User: The target is large ribosomal subunit protein uL14 from Chlamydia trachomatis serovar D.

Target sequence: MIQQESQLKVADNTGAKKVKCFKVLGGSRRRYATVGDVIVCSVRDVEPDSSVKKGDVVKAVIVRTRNDIHRKDGSTLRFDTNSCVIIDDKGNPKGTRIFGPIAREIRDRGFVKISSLAPEVI

Starting antibody Fv, numbered sequentially along each chain: VH: QVQLQQSGPRLVRPSQTLSLTCAISGDSISSTYIDWSWIRQSPSRGLEWLGRTDVSEYGSNDYAVSVKSRITVNPDTSRNQFTLQLNSVTPEDTALYYCARLRQLKNAFDIWGQGTLVTVSS VL: QSALTQPASVSGSPGQSITISCTGTSSDVGRYNAFSWYQQHPDKAPKVLLYEVSKRPSGVSSRFSGSKSGNTASLTISGLQAEDQADYHCSSFTYSKTWVFGGGTKLTVL

The predicted pose of the binder on its target:
Amino acid sequence: MIQQESQLKVADNTGAKKVKCFKVLGGSRRRYATVGDVIVCSVRDVEPDSSVKKGDVVKAVIVRTRNDIHRKDGSTLRFDTNSCVIIDDKGNPKGTRIFGPIAREIRDRGFVKISSLAPEVI
Amino acid sequence: QVQLQQSGPRLVRPSQTLSLTCAISGDSISSTYIDWSWIRQSPSRGLEWLGRTDVSEYGSNDYAVSVKSRITVNPDTSRNQFTLQLNSVTPEDTALYYCARLRQLKNAFDIWGQGTLVTVSS
Amino acid sequence: QSALTQPASVSGSPGQSITISCTGTSSDVGRYNAFSWYQQHPDKAPKVLLYEVSKRPSGVSSRFSGSKSGNTASLTISGLQAEDQADYHCSSFTYSKTWVFGGGTKLTVL
Repeated sequence: MIQQESQLKVADNTGAKKVKCFKVLGGSRRRYATVGDVIVCSVRDVEPDSSVKKGDVVKAVIVRTRNDIHRKDGSTLRFDTNSCVIIDDKGNPKGTRIFGPIAREIRDRGFVKISSLAPEVI
Repeated sequence: QVQLQQSGPRLVRPSQTLSLTCAISGDSISSTYIDWSWIRQSPSRGLEWLGRTDVSEYGSNDYAVSVKSRITVNPDTSRNQFTLQLNSVTPEDTALYYCARLRQLKNAFDIWGQGTLVTVSS
Repeated sequence: QSALTQPASVSGSPGQSITISCTGTSSDVGRYNAFSWYQQHPDKAPKVLLYEVSKRPSGVSSRFSGSKSGNTASLTISGLQAEDQADYHCSSFTYSKTWVFGGGTKLTVL
């Protein structure tokens, strides 16, 4: 599960490569997050000439986790990485491209624009 | 310096397949954060984006709705080039065809091929 | 059809400033700062002038500037020169994972 100090790969074209979670949104005592949850992160690694800089504070939505995602039909989904997409204050993606598949739970949580940019929603 | 060199036939008969090649020098087709694109231009429609490919870890294709059923953009990593294949052409496909490099971190087409005028007629 | 609208033509005299607009029609277009501008001289490929609304690539004159308000991007050319006579195209990204271009604007230098 994603929590404070967790590191995630960035799955968009903002130029950020890796972020570190320091806050899980959704309640004053909330400690754990999974796909579809919003986290506040510091940017740890960037591409050259990125508009996003190391140390920047960003909001992100978790789109892939290594932890099991249990679904109502009895199936289980998991990914080989923990990945997120950087969002603005309105929940819209900051990038124009999302890399790799995302969990269907993203669409269910109302992140329609993120779902439309993803190459695959599983 | 990066250059895109186009090649292919200038005359194609209706119902046949239009095939064009774009050779890349000074860059790799497998470069990250790059979309390799086809764009055409005609007096009636102006510039029209047709589609793109990328050959990165999560590589994928996207195509314009207007041509989606007829178009394929294929990378060829061994020759460092990519091709356009447009099936079942009509005279309305007559246009000046460009390949172009899109920089995903800048969201712009920064390098263009020289253009190939393709006429579709009997 | 693209939802990007440009005027068909604009004109100006040397030394003047001119502005070309590019307006998106919906929330599907222009929500990102992904507007770009291209200059095209006759028989030449387009050349990028501005990216991400207002950023200039190396080698592009500071006479070219850009702005955006809502779904309308604007290209301003100050100190108009004869060599600025060309076609100007805007482009933007859509949430359907496609790129769209405006219809183009022919600039005439009087």

All structures and binding outcomes here are computed, not measured.

What happens with heavy-chain Thr32Arg and Asp54Glu plus light-chain Tyr32Phe?

Expert: Predicted binding is stronger, and this design becomes the template for further substitutions. In CDR-L1, light-chain Phe32 lies against target Gly95 as well as Thr96, which the tyrosine already reaches. Heavy-chain Glu54 keeps the aspartate's salt bridge to target Arg97, while heavy-chain position 32 has no stable contact either way. The three changes come together, so none can take the credit.

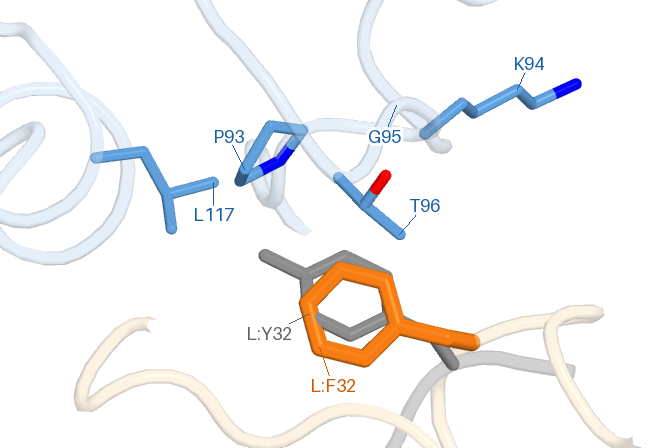
Light-chain Tyr32Phe near target Gly95 and Thr96, with the old side chain gray, the new one orange and target residues blue. Here and below, any dashes link polar atoms that lie close in one sampled model; the text follows the consensus of the predictions, so the two can differ.

User: What about heavy-chain Gln104Lys?

Expert: The design scores far below the template and is dropped. This CDR-H3 glutamine makes a backbone hydrogen bond with target Asn13 and rests against target Arg97. With lysine, the antibody cannot be placed reliably. A positive charge beside that arginine is a plausible cause.

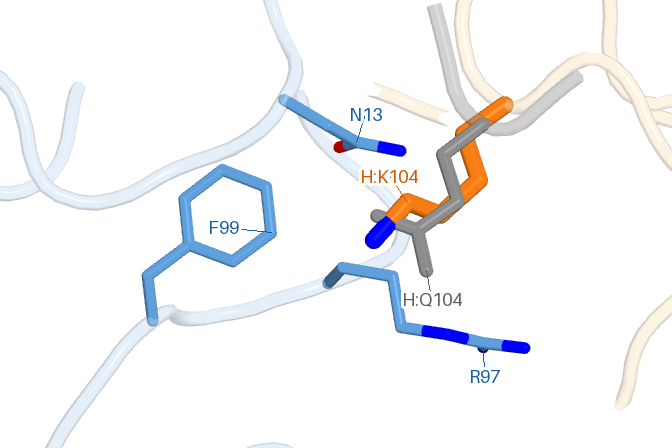
Heavy-chain Gln104Lys with target Asn13, Arg97 and Phe99.

User: How does light-chain Tyr95Phe fare?

Expert: Predicted binding is about the same, so the tyrosine stays. Either ring at this CDR-L3 position sits against target Pro93, Lys113 and Leu117, suggesting that the hydroxyl adds little.

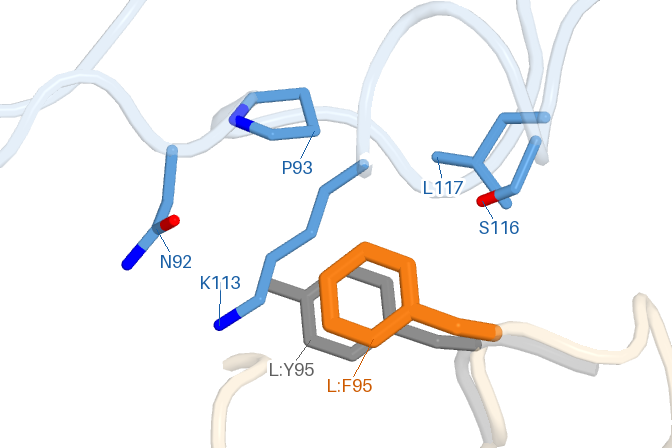
Light-chain Tyr95Phe with target Pro93, Lys113 and Leu117.

User: And light-chain Lys97Tyr, in the same loop?

Expert: This is expected to be a much weaker binder, and the template is unchanged. The lysine leans on target Leu117, whereas the tyrosine design has no dependable binding position. A rigid ring may not fit where a flexible chain does, though an uncertain structure cannot establish that.

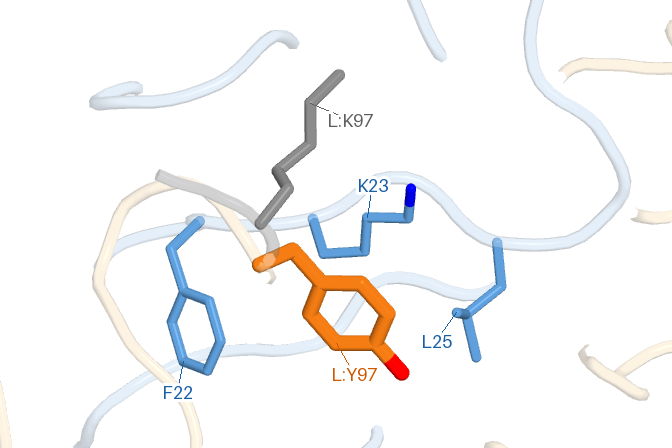
Light-chain Lys97Tyr, with the old binder overlaid on the new pose, near target Phe22, Lys23 and Leu25.

User: What does heavy-chain Tyr33Asp do?

Expert: The modelled interface deteriorates slightly, so the tyrosine is retained. From CDR-H1, it hydrogen-bonds to target Glu47 and packs against both Glu47 and Phe99; aspartate only grazes Phe99. New contacts elsewhere, including a hydrogen bond from light-chain Lys55 to the backbone of target Asp49, may cushion the loss.

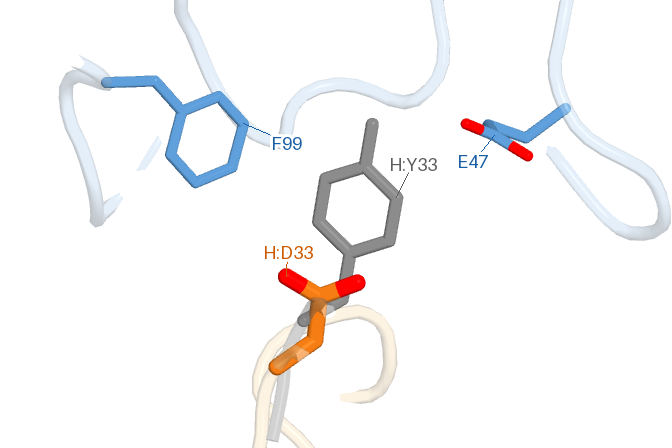
Heavy-chain Tyr33Asp with target Glu47 and Phe99.

User: Does light-chain Asp28Gln change anything?

Expert: It scores about level with the template and is not kept. A CDR-L1 salt bridge to target Lys113 gives way to a faint contact. Light-chain Lys97 meanwhile gains packing with target Ser116 and a hydrogen bond to the backbone of target Ala118, which may compensate.

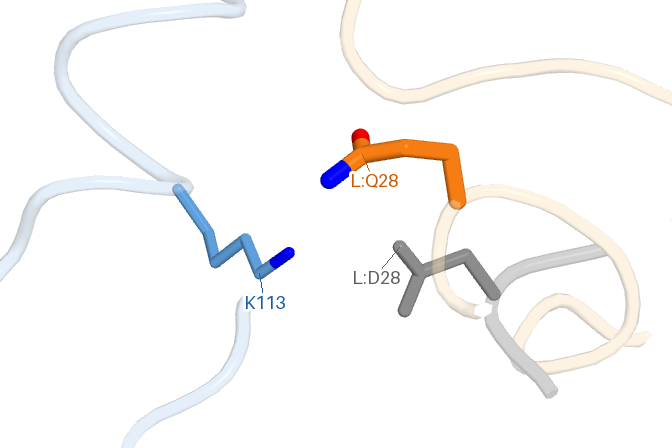
Light-chain Asp28Gln with target Lys113.

User: What about nearby light-chain Arg31Ser?

Expert: The modelled interaction gets stronger, making this the new template. Arginine holds a positive charge close to target Lys113, while the small, neutral serine hardly reaches it. Relief of repulsion is the likely explanation. Light-chain Phe32 also gains contact with target Leu117.

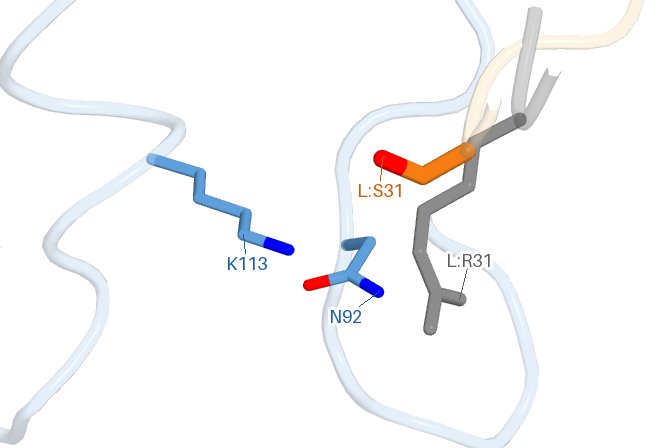
Light-chain Arg31Ser with target Asn92 and Lys113.

User: How do heavy-chain Ser31Thr, Ser60Thr and Leu102Phe fare together?

Expert: The design scores slightly above the template and replaces it. None of the old residues touches the target consistently. Now heavy-chain Thr60 brushes target Pro119 and heavy-chain Phe102 brushes target Arg97, while light-chain Tyr95 loses a backbone hydrogen bond to target Ser116. These contacts do not clearly explain the small gain.

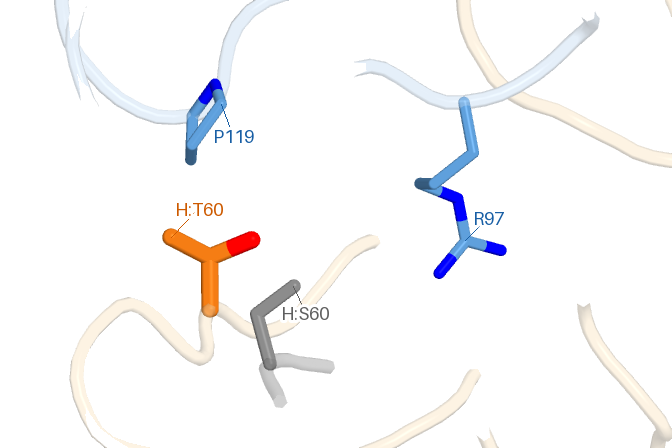
Heavy-chain Ser60Thr with target Arg97 and Pro119.

User: What does heavy-chain Tyr33Asp do on this template?

Expert: Predicted binding is far weaker, and the substitution is rejected. The ring's packing against target Phe99 disappears, and the aspartate sits near the similarly negative target Glu47. Heavy-chain Tyr58, Gln104 and Leu105 also lose packing. Removing the ring probably hurts on both templates, and the repulsion seen here may make the cost larger.

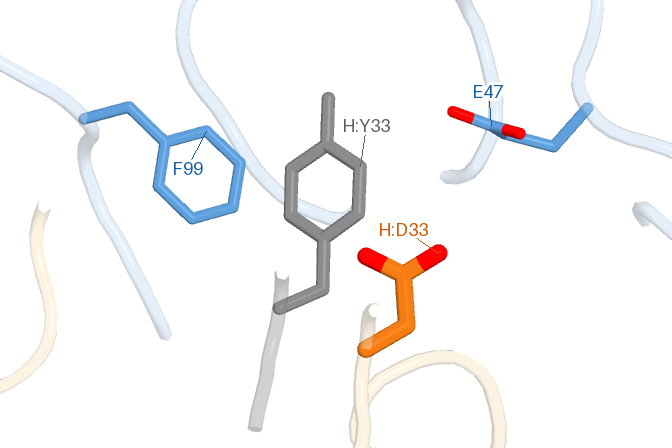
Heavy-chain Tyr33Asp beside target Glu47 and Phe99.

User: What about heavy-chain Asp35Gln, Leu105Lys and Asn107Thr?

Expert: The modelled interface deteriorates sharply, so none is carried forward. Heavy-chain Lys105 gains a salt bridge to target Glu47 but lacks the leucine's contact with target Asn13. Heavy-chain position 35 gives up its salt bridge to target Arg97, and position 107 its hydrogen bond and packing with target Thr96. The losses seem to outweigh the new charge pair, although no single substitution can be blamed.

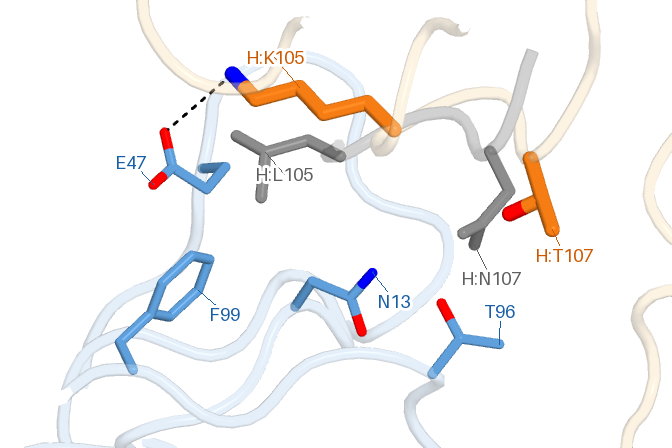
Heavy-chain Leu105Lys and Asn107Thr with target Asn13, Glu47 and Thr96.

User: And the reversal, heavy-chain Phe102Leu?

Expert: Predicted binding hardly moves, and the template keeps phenylalanine. Both side chains only skim target Arg97 from CDR-H3. Elsewhere, heavy-chain Glu54 loses its salt bridge to that arginine as heavy-chain Lys106 forms one with target Asp49. The phenylalanine appears unnecessary for the earlier small gain.

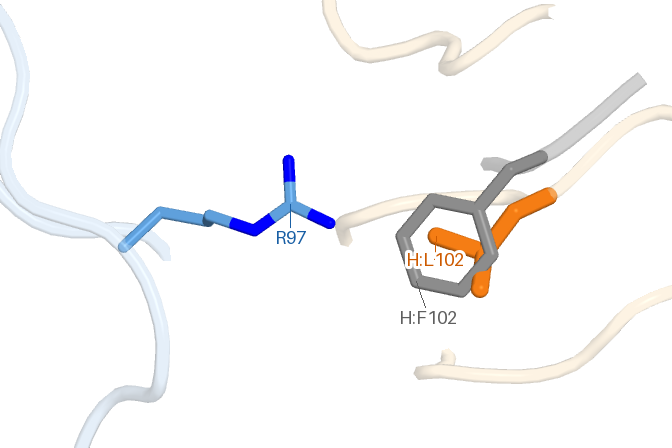
Heavy-chain Phe102Leu with target Arg97.

User: What comes of light-chain Asn33Asp?

Expert: This is expected to be a stronger binder and becomes the template. Neither residue at this CDR-L1 position has a lasting target contact, so the effect is probably indirect, perhaps through loop positioning or overall charge. Heavy-chain Asn107 gains a hydrogen bond to target Asn13, and light-chain Tyr95 settles against target Pro93.

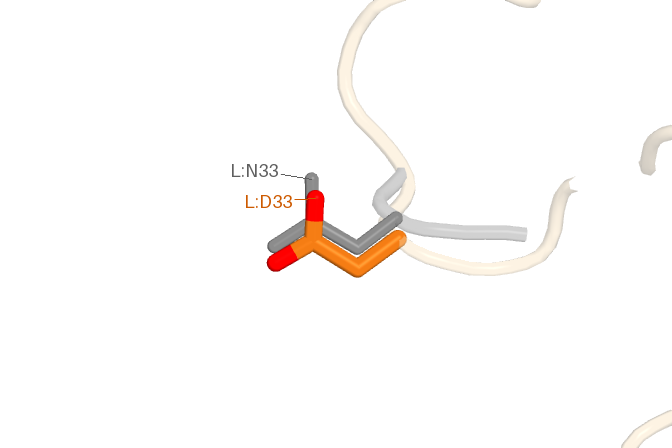
Light-chain Asn33Asp, with no target residue close enough to draw.

User: How does the reversal light-chain Phe32Tyr compare?

Expert: The modelled interaction is about as strong, so phenylalanine remains. Tyrosine preserves the packing with target Gly95 and Thr96 and adds hydrogen bonds to the backbone of target Pro93 and Gly95. However, heavy-chain Tyr58 leaves target Gly100 and Pro101, and heavy-chain Gln104 loses its bond to target Asn13. The gains and losses may cancel.

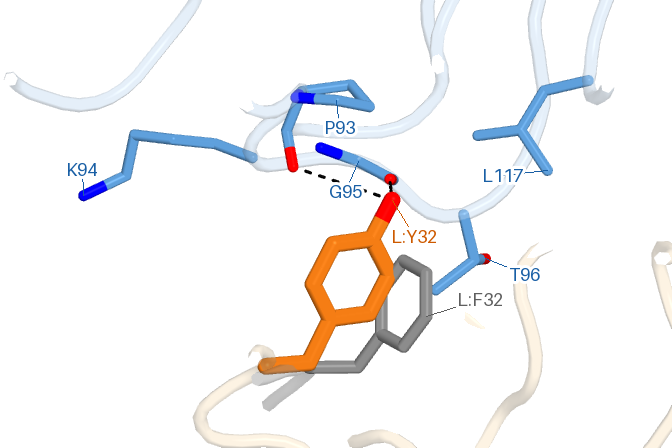
Light-chain Phe32Tyr with target Pro93, Gly95 and Thr96.

User: What is the effect of heavy-chain Tyr58Lys?

Expert: Predicted binding is weaker, and the template stands. The CDR-H2 tyrosine covers target Gly100 and Pro101, whereas lysine finds no consistent partner. A flexible, charged side chain is probably a poor match for this largely nonpolar stretch of loop.

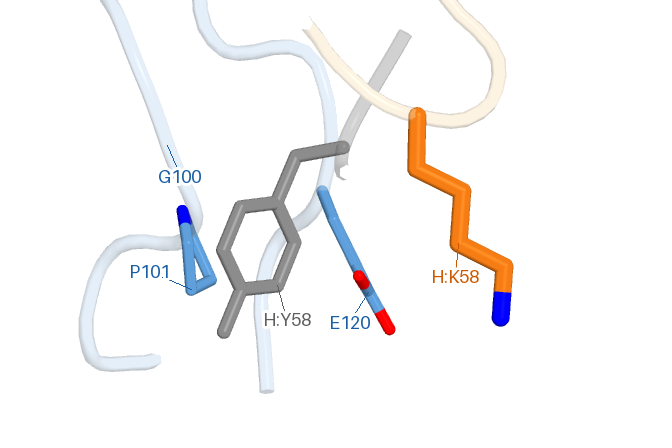
Heavy-chain Tyr58Lys with target Gly100, Pro101 and Glu120.

User: What about heavy-chain Thr31Ser and Arg32Lys with light-chain Asp33Asn?

Expert: The design scores below the template and is set aside. Heavy-chain Lys32 makes a salt bridge to target Glu47 that the arginine lacks, and the other two positions still have no stable contact. Both contacts that arrive with light-chain Asp33 disappear. That points toward its reversal as the cause, though this design does not isolate it.

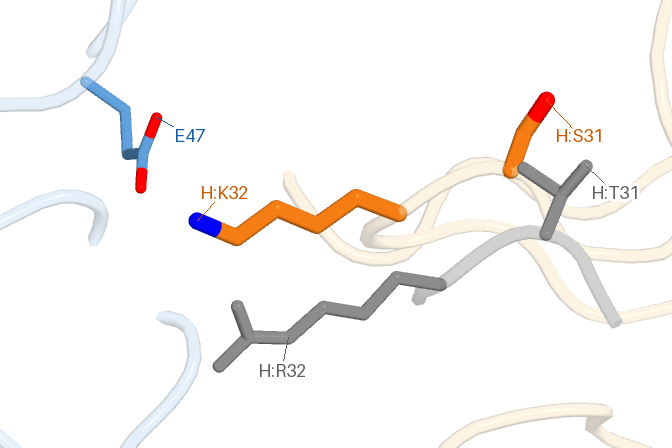
Heavy-chain Arg32Lys and Thr31Ser with target Glu47.

User: How does heavy-chain Thr60Lys do?

Expert: Predicted binding is essentially unchanged, and threonine stays. The longer lysine reaches from CDR-H2 to pack against target Pro119, which threonine only grazes. Heavy-chain Glu54 loses its salt bridge to target Arg97, possibly offsetting the added packing.

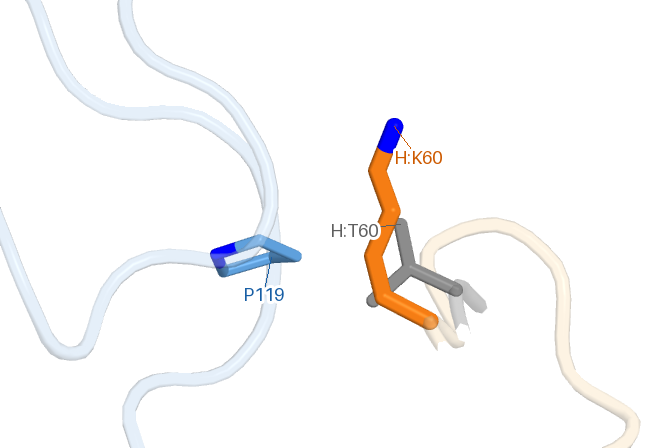
Heavy-chain Thr60Lys with target Pro119.

User: And heavy-chain Glu54Asp and Thr60Ser with light-chain Ser31Asp?

Expert: The combination scores roughly even with the template and is not adopted. Either acid at heavy-chain position 54 pairs with target Arg97, and heavy-chain position 60 remains marginal. Light-chain Asp31 adds a salt bridge to target Lys113, but contacts elsewhere with target Asn13, Pro93 and Gly95 are lost, which may balance it.

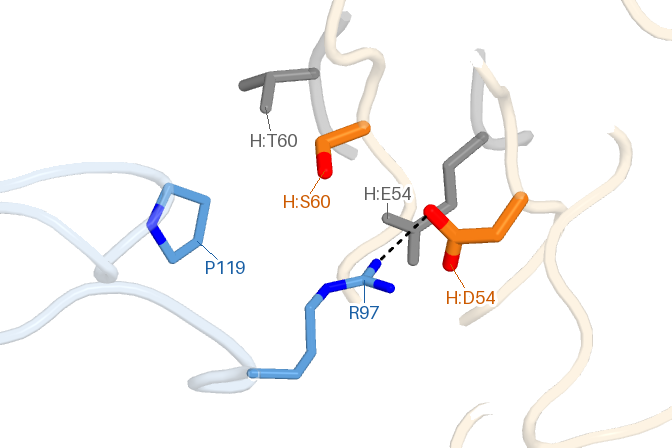
Heavy-chain Glu54Asp and Thr60Ser with target Arg97 and Pro119.

User: What happens with heavy-chain Tyr58Ile?

Expert: The modelled interaction holds about steady, so the template keeps tyrosine. Isoleucine rests against target Glu120 instead of Gly100 and Pro101. Taken with the lysine result, this suggests that the position needs a side chain that packs, though not necessarily an aromatic one.

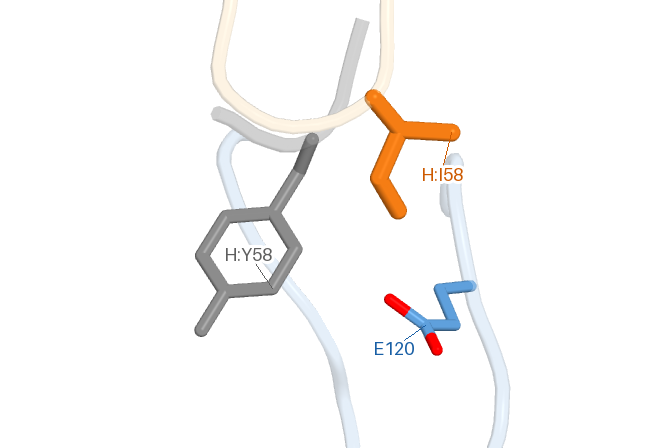
Heavy-chain Tyr58Ile, with the old binder overlaid on the new pose, near target Glu120.

User: Which design is best overall?

Expert: It is the template carrying heavy-chain Ser31Thr, Thr32Arg, Asp54Glu, Ser60Thr and Leu102Phe, with light-chain Arg31Ser, Tyr32Phe and Asn33Asp. It is expected to be a much stronger binder than the starting antibody, with moderate confidence in its modelled interface.

Its sequence: VH: QVQLQQSGPRLVRPSQTLSLTCAISGDSISTRYIDWSWIRQSPSRGLEWLGRTEVSEYGTNDYAVSVKSRITVNPDTSRNQFTLQLNSVTPEDTALYYCARFRQLKNAFDIWGQGTLVTVSS VL: QSALTQPASVSGSPGQSITISCTGTSSDVGSFDAFSWYQQHPDKAPKVLLYEVSKRPSGVSSRFSGSKSGNTASLTISGLQAEDQADYHCSSFTYSKTWVFGGGTKLTVL

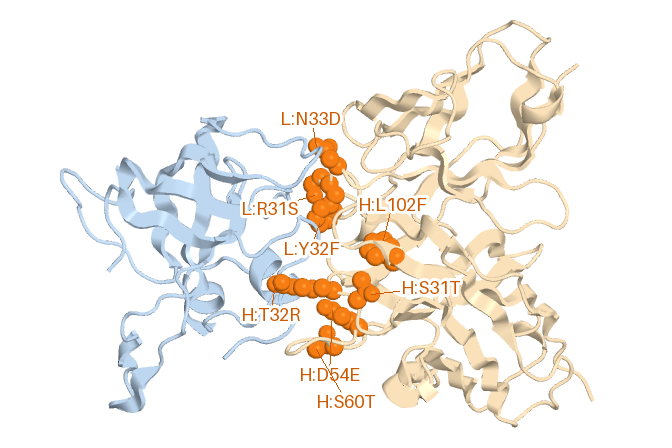
The whole final complex, with the target pale blue, the binder pale orange and side chains that differ from the start as orange spheres.

User: What does this target want from a binder?

Expert: The predictions favor an interface centered on the target loop from Pro93 to Pro101. Acidic side chains at heavy-chain positions 35 and 54 pair with target Arg97, and either aspartate or glutamate serves at 54. Neutral heavy-chain Gln104 and Asn107 supply hydrogen bonds around target Asn13 and Thr96, while heavy-chain Leu105 packs against target Asn13 and Glu47.

Around that center, the models favor rings: heavy-chain Tyr33 on target Phe99, light-chain Phe93 on target Thr96 and Leu117, and either phenylalanine or tyrosine at light-chain positions 32 and 95. Heavy-chain position 58 accepts tyrosine or isoleucine. On the light chain, they also favor aspartate at 33, lysine at 97, and serine over arginine at 31, near target Lys113.

The predictions argue against aspartate at heavy-chain position 33, lysine at heavy-chain positions 58 and 104, and tyrosine at light-chain position 97. They also favor preserving existing contacts, since designs that gain a salt bridge or hydrogen bond while losing others often score no higher.